User: What surface of the GRAM domain-containing protein from Enterococcus does this 64-residue minibinder cover?

Target: MFLLNKKTFQALAAPYLTEGAVIGYAKWQSFNAITSRTLLVLDDQQLTILALNLFSTKVLQHKSVPLAELKKQHKDPVVGMLVPIRFTYKGETYRFQMQRVILPLGDWQKTFLARWQAW

Starting binder: SDEAQDELERIIIRASYNTAESIVESIFRAKGKDGEEHERLRKYYIKKLSVKLEDLAVSIVKDL

Structure prediction before any mutation:
């Protein structure tokens, strides 16, 4: 049994969800990230980064990045279970890693990655 | 309690970072890469190892 589950993550993300948004869990790897554990919420207009506490029970900070201002890094090596998500926004580089599968989250990671890669 | 959980989180985060820093700095020194020109790479690995130590500690909490 995990402390984290789909229902808990859904509740944490709920204030930031728009119609058709998808949610993914990622490890935030940028130098100045306040935490490593994040939920990424992607809709038609923006990517929202939700920084979670250690036990993933609350959102410590949120940041919305408009897709129009986001410069995605392509050429992702899609080998293994970890997929890098990298982009720049206002001169700052953002780096995340997503597992392709997190069983308690069902198809969340797959759906998020498909949409991120198609964008 | 919330106060006890918050204190446990702080302890795990601090201990994980300190341990990761010690290990990575020792590795870089042993490889002769302890100069300023490697600082960015050193910080990257400190963060990466710290997060893995945190994940392991959280799994212990879940097991108990």
């Amino acid at each position: 049994m995990f402390l984290l589950n789909k229902k808990t993550f859904q509740a944490l993300a709920a204030p930031y969800l728009t119609e058709g948004a998808v949610i993914g869990y990622a490890k935030w790897q940028s130098f100045n990230a306040i935490t490593s554990r994040t939920l990424l919420v992607l809709d038609d207009q923006q990517l929202t980064i939700l920084a979670l506490n250690l036990f993933s029970t609350k959102v410590l900070q949120h940041k919305s990045v408009p897709l129009a201002e986001l410069k995605k890094q392509h050429k992702d090596p899609v080998v293994g279970m970890l997929v890098p998500i990298r982009f720049t926004y206002k001169g700052e580089t953002y780096r995340f890693q997503m597992q392709r599968v997190i069983l308690p989250l069902g198809d969340w990671q797959k759906t998020f990655l498909a949409r991120w890669q198609a964008w | 309690s919330d106060e006890a959980q918050d204190e446990l989180e702080r302890i795990i985060i601090r201990a994980s970072y300190n341990t990761a820093e010690s290990i990575v700095e020792s590795i870089f020194r042993a490889k002769g890469k302890d100069g300023e020109e490697h600082e960015r790479l050193r910080k990257y690995y400190i963060k990466k190892l710290s997060v893995k130590l945190e994940d392991l500690a959280v799994s212990i909490v879940k097991d108990l």

Reply: Its first and second helices close around the target's hydrophobic loop residues Leu54 and Phe55. The second also reaches the target's Phe31 loop and the positively charged strand residues Lys27 and Arg37. All structures and binding effects here are computed, not measured.

User: What happens with the binder mutations Ile13 to Val, Glu54 to Ala and Asp55 to Gly together?

Reply: Predicted binding is weaker, and the variant has no reliable placement. Ile13 originally touches the target's Leu54, while Glu54 pairs with its Arg37 and Asp55 with its Lys27 and Arg37. Removing these salt bridges probably hurts, but the mutations' effects cannot be separated.

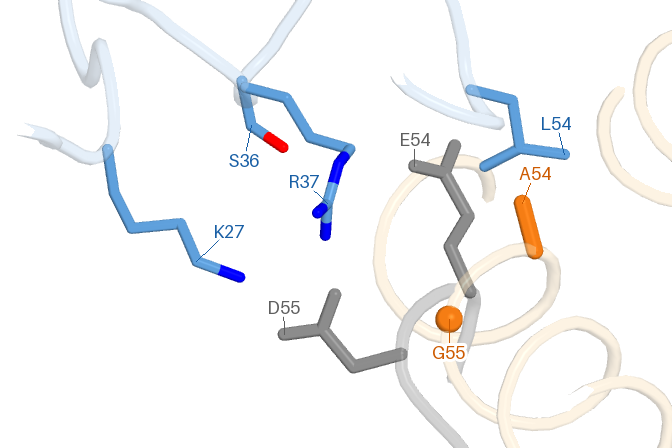
Glu54 to Ala and Asp55 to Gly near target Lys27, Arg37 and Leu54, with old side chains gray, new ones orange and target residues blue. In every panel, a dashed line is a polar contact in that particular model; some don't hold up in repeat predictions, and the text doesn't count them.

User: And Val58 to Glu?

Reply: Computed binding goes down, with no clear docking position. Val58 rests against the target's Leu54 and Phe55, where a charge would likely be costly to bury. The starting design remains the baseline.

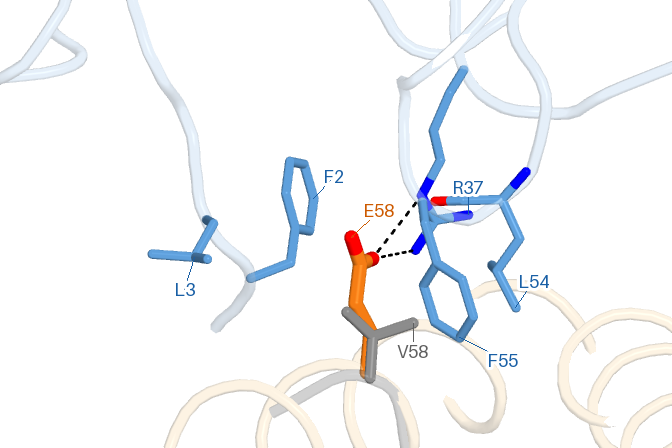
Val58 to Glu near target Leu54 and Phe55.

User: What about Tyr17 to Arg, in the first helix?

Reply: This variant is expected to be a stronger binder and becomes the baseline. Tyr17 has no lasting target contact, whereas arginine lies against the target's Phe31 and hydrogen-bonds to its backbone, suggesting that reach matters. The binder's Ile46 also meets Phe31, and Glu54 gains a hydrogen bond to target Ser36.

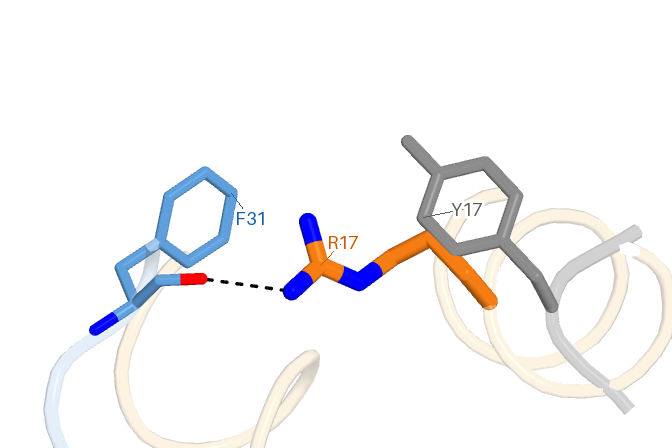
Tyr17 to Arg beside target Phe31.

User: Val51 to Trp, in the second helix?

Reply: It is predicted to destabilize the complex. Valine touches the target's Lys27 and Ser36; tryptophan meets Ala33, Thr35 and Ser36 instead, and the binder shifts, perhaps to accommodate the ring. Despite new contacts with target Phe31, Arg17 loses its hydrogen bond and Asp6 its salt bridge to target Lys58.

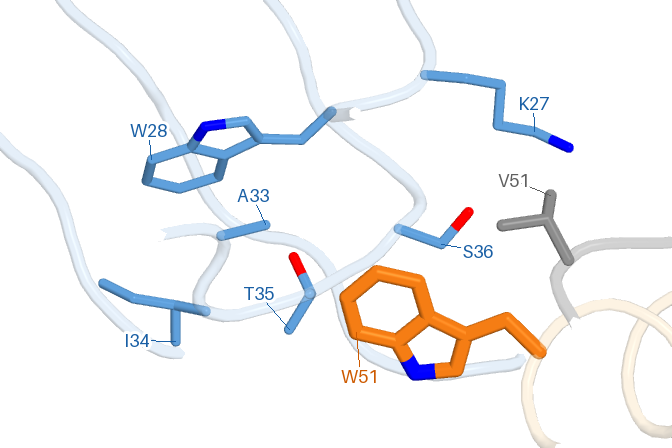
Val51 to Trp near target Lys27, Ala33, Thr35 and Ser36.

User: Lys48 to Arg?

Reply: Predicted binding is about the same, so the baseline stays. Lysine makes no consistent contact here, and arginine only grazes the target's Gln29.

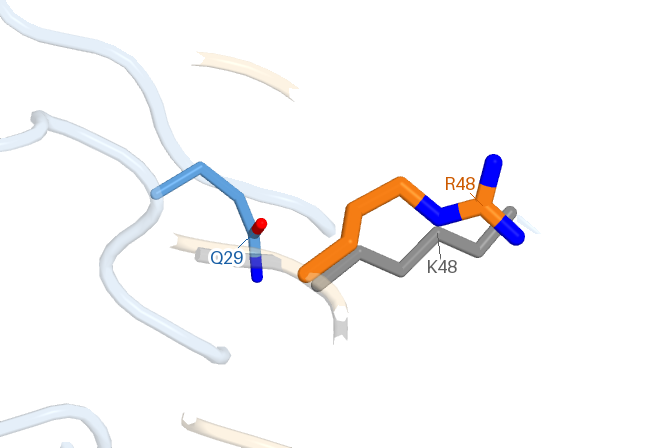
Lys48 to Arg near target Gln29.

User: How about combining Asp6 to Arg, Lys47 to Leu and Val51 to Trp?

Reply: Computed binding goes up sharply, and all three mutations enter the baseline. Leu47 touches the target's Gln29, Ser30 and Phe31 as lysine did, but without a charge. Trp51 keeps valine's partners, Lys27 and Ser36, and adds Gln29 and Gln97, which the binder's Tyr44 also reaches. Arg6 gives up the salt bridge to target Lys58. No single mutation can take the credit, though tryptophan's earlier result suggests that it depends on its companions.

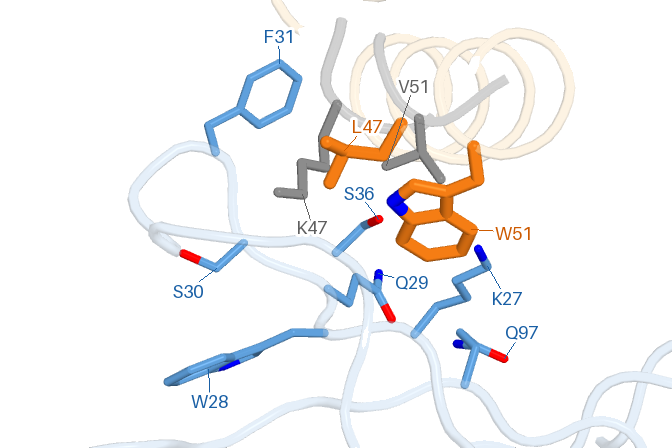
Lys47 to Leu and Val51 to Trp near target Lys27, Gln29, Phe31 and Gln97.

User: What does Leu47 to Asn do?

Reply: The variant is much less likely to bind, by the model, and finds no dependable orientation. A shorter, polar side chain probably cannot replace leucine's nonpolar contact with the target's Phe31 loop.

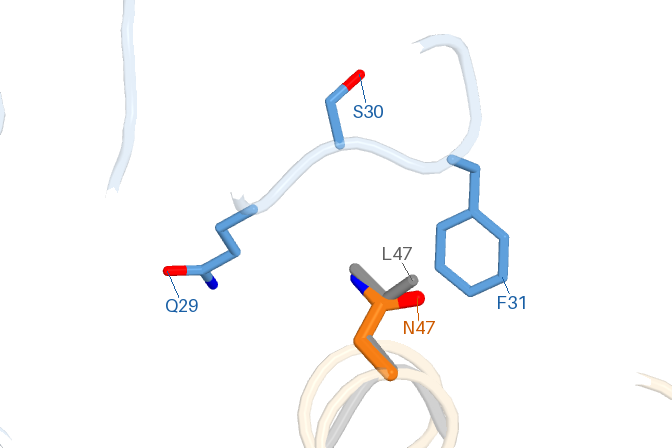
Leu47 to Asn near target Gln29, Ser30 and Phe31, with the variant laid onto the baseline's pose.

User: And Leu47 to Trp, Trp51 to His and Glu54 to Phe together?

Reply: Predicted binding is far weaker, and the binder's position becomes uncertain. The mutations add bulk by the target's Phe31, shrink the ring spanning its Lys27 and Gln97, and remove the group that hydrogen-bonds to its Ser36. Any of these could be responsible.

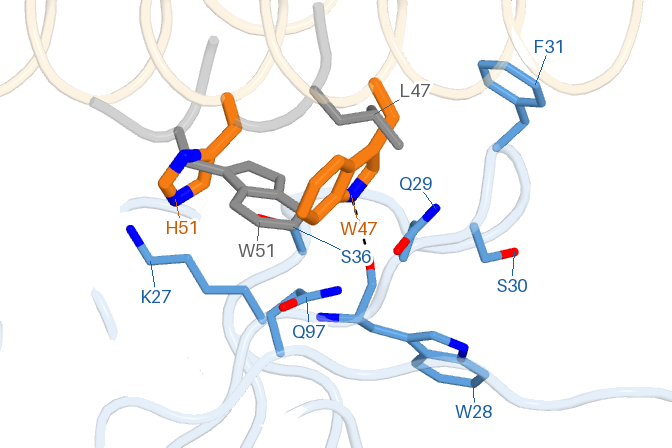
Leu47 to Trp and Trp51 to His near target Lys27, Gln29, Phe31 and Gln97.

User: Leu47 to Tyr?

Reply: This is expected to be a much weaker binder. Tyrosine keeps leucine's partners and even hydrogen-bonds to the backbone of target Phe31. Farther away, however, the binder's Leu8 loses contact with target Phe55, and Glu9 loses its hydrogen bond to that residue's backbone. The larger ring may disturb how the first helix sits.

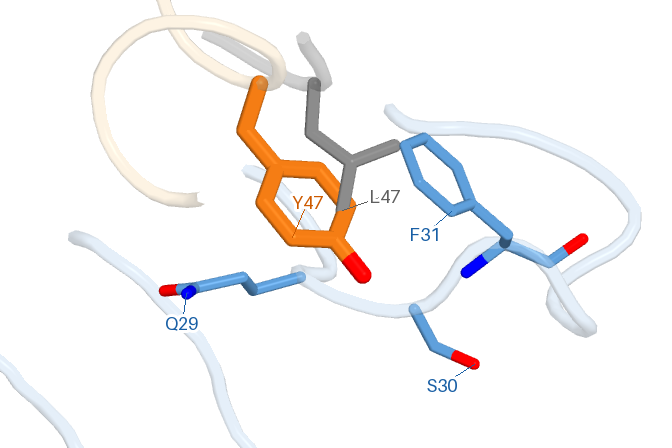
Leu47 to Tyr beside target Gln29, Ser30 and Phe31.

User: Leu47 to Glu?

Reply: Computed binding drops steeply, leaving no well-defined complex. Putting a carboxylate where leucine meets the target's Phe31 loop probably sacrifices both hydrophobic contact and the charge's access to water.

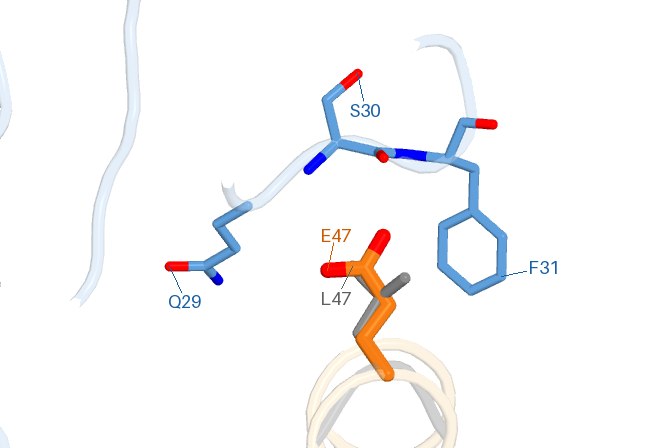
Leu47 to Glu near target Gln29, Ser30 and Phe31, with the variant superimposed on the baseline's pose.

User: What about Lys48 to Leu?

Reply: It is predicted to destabilize the complex greatly, and no convincing arrangement emerges. In this baseline, Lys48 touches the target's Leu82. Leucine might seem a natural partner, so that contact does not explain the result; length or positive charge may matter.

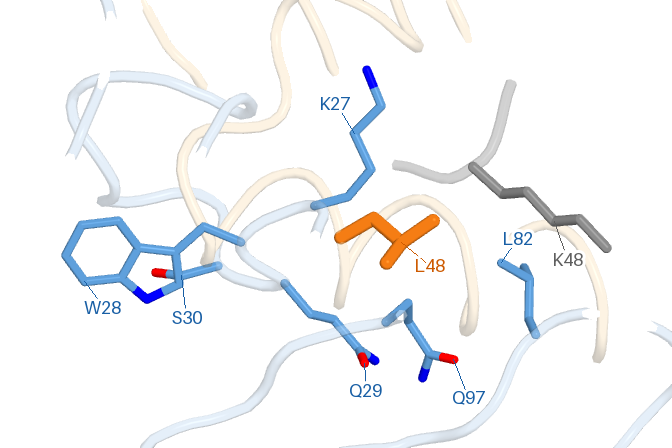
Lys48 to Leu near target Gln29, Leu82 and Gln97, with the variant overlaid on the baseline's pose.

User: Glu54 to Tyr?

Reply: By the model, binding is far less likely, with no settled placement. Glutamate hydrogen-bonds to the target's Ser36 and touches its Leu54. A rigid, uncharged ring probably cannot reproduce that fit.

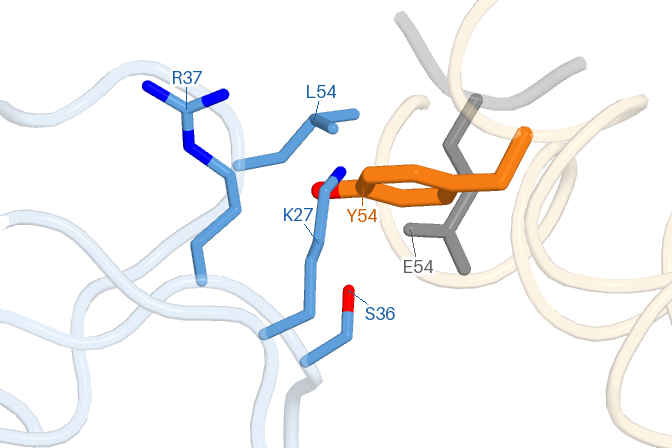
Glu54 to Tyr near target Ser36, Arg37 and Leu54.

User: Leu47 to Gln?

Reply: Predicted binding is much weaker. Glutamine only brushes the target's Ser30, Phe31 and Ala33, and the binder moves: Arg17 and Lys43 leave Phe31, while Trp51 meets target Ala33 and Thr35. Taken together, the substitutions suggest that position 47 needs both leucine's nonpolar character and its moderate size.

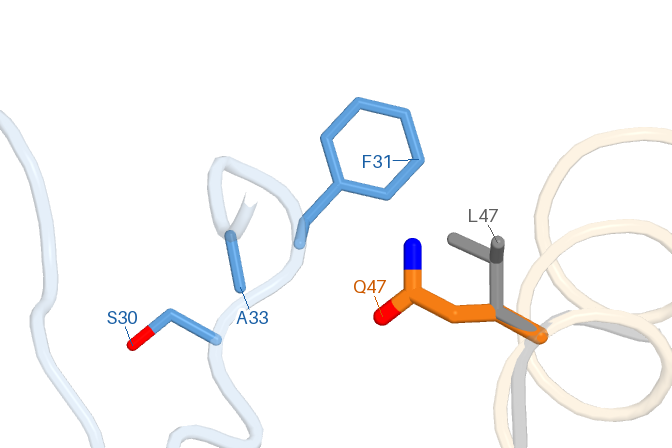
Leu47 to Gln near target Ser30, Phe31 and Ala33, with the old binder laid onto the new pose.

User: What does Lys48 to Arg do on the current baseline?

Reply: Computed binding goes up, and Arg48 is carried forward. Like lysine, it touches the target's Leu82, while the binder's Tyr44 loses contact with target Gln97, so the contacts do not explain the gain. The same mutation was neutral earlier, perhaps because position 48 did not yet reach Leu82.

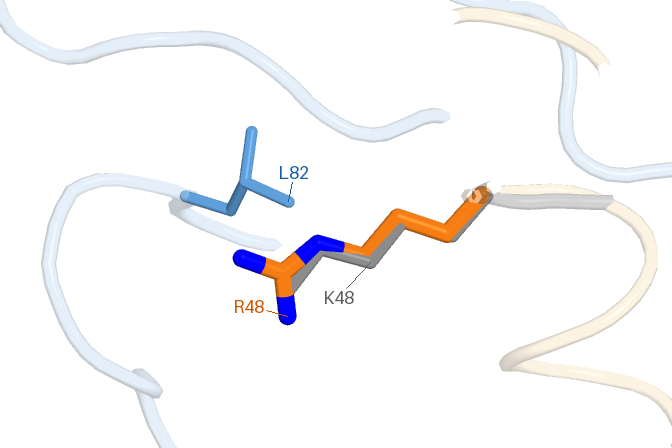
Lys48 to Arg beside target Leu82.

User: And Leu41 to Lys, Lys43 to Asn and Asp63 to Glu together?

Reply: Predicted binding hardly changes, so none is kept. Positions 41 and 63 have no persistent target contact before or after, and Asn43 touches the target's Phe31 as lysine does. The binder's Ser59 gains contact with target Met1 and Phe2, while Val58 loses target Leu3.

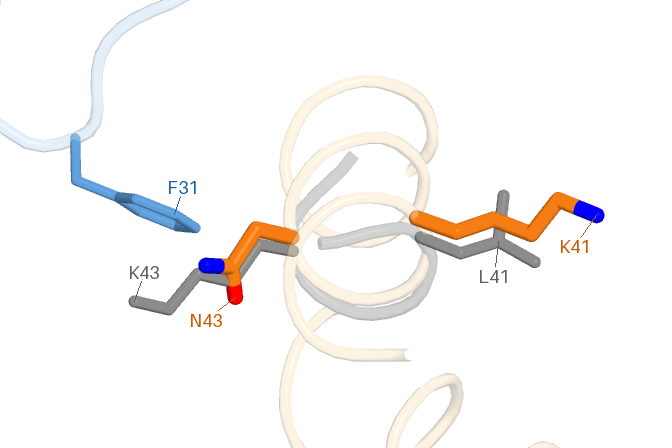
Lys43 to Asn and Leu41 to Lys, with target Phe31.

User: Asp63 to Glu alone?

Reply: The variant is about as likely to bind as the baseline, by the model, and is not adopted. The charge is preserved, and neither side chain holds on to the target.

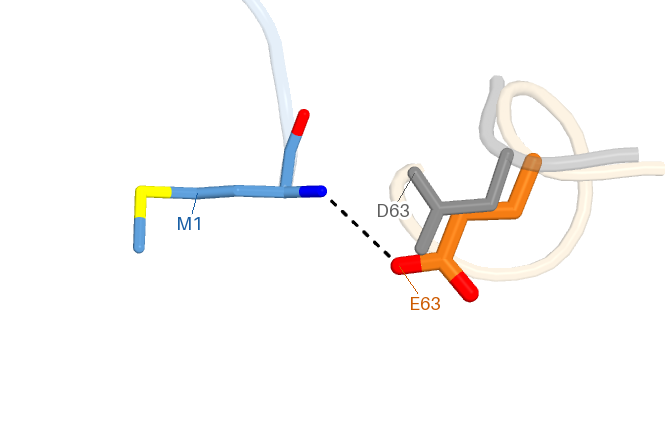
Asp63 to Glu, with target Met1.

User: Glu54 to Met?

Reply: It is expected to be a weaker binder, so glutamate stays. Methionine still touches the target's Leu54 but loses the hydrogen bond to its Ser36, and a regained bond from Arg17 to the target's Phe31 backbone apparently does not compensate. As with tyrosine, this suggests that hydrophobic contact alone is insufficient here.

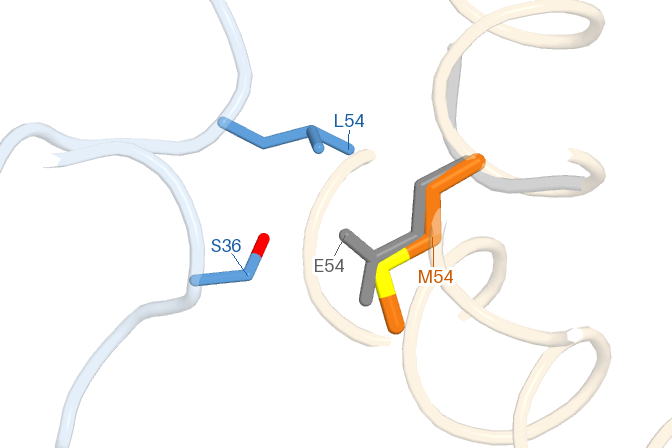
Glu54 to Met near target Ser36 and Leu54.

User: Which design comes out best overall?

Reply: The one carrying Asp6 to Arg, Tyr17 to Arg, Lys47 to Leu, Lys48 to Arg and Val51 to Trp. Its predicted binding is far stronger than the starting design's, and its interface is modelled with confidence.

Final binder: SDEAQRELERIIIRASRNTAESIVESIFRAKGKDGEEHERLRKYYILRLSWKLEDLAVSIVKDL

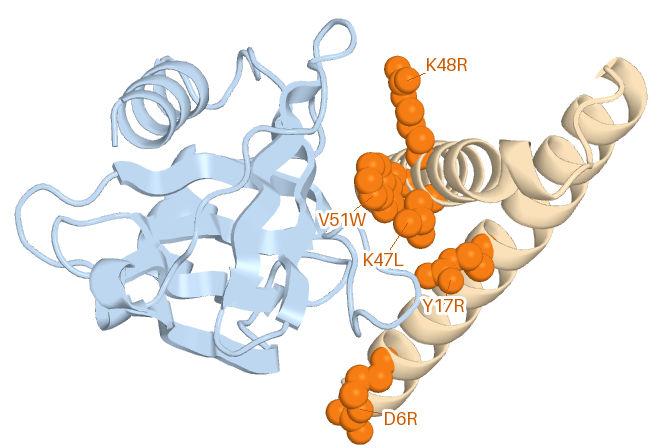
The whole final complex, with the target pale blue, the binder pale orange and the side chains that differ from the start as orange spheres.

User: So what does this target want from a binder?

Reply: The predictions favor nonpolar cover for the target's Leu54 and Phe55, supplied by the binder's Leu8, Ile12, Ile13, Val58 and Val61, with Glu9 hydrogen-bonding alongside. At the target's Phe31 loop, they favor a compact, hydrophobic Leu47 and the long side chain of Arg17.

Between these patches, they favor acidic binder residues: Glu54 for the target's Ser36, and Asp55 for its Lys27 and Arg37, though Asp55 is never changed alone. A long, positive side chain suits position 48, preferably arginine. Trp51 spans the target's Lys27, Gln29, Ser36 and Gln97, but is favored only in the company of Leu47 and Arg6. Arg6 sits near the like-charged target Lys58, and its own value is unknown.

The predictions argue against polar or aromatic replacements for Leu47, leucine at 48, methionine or tyrosine at 54, and a negative charge at 58.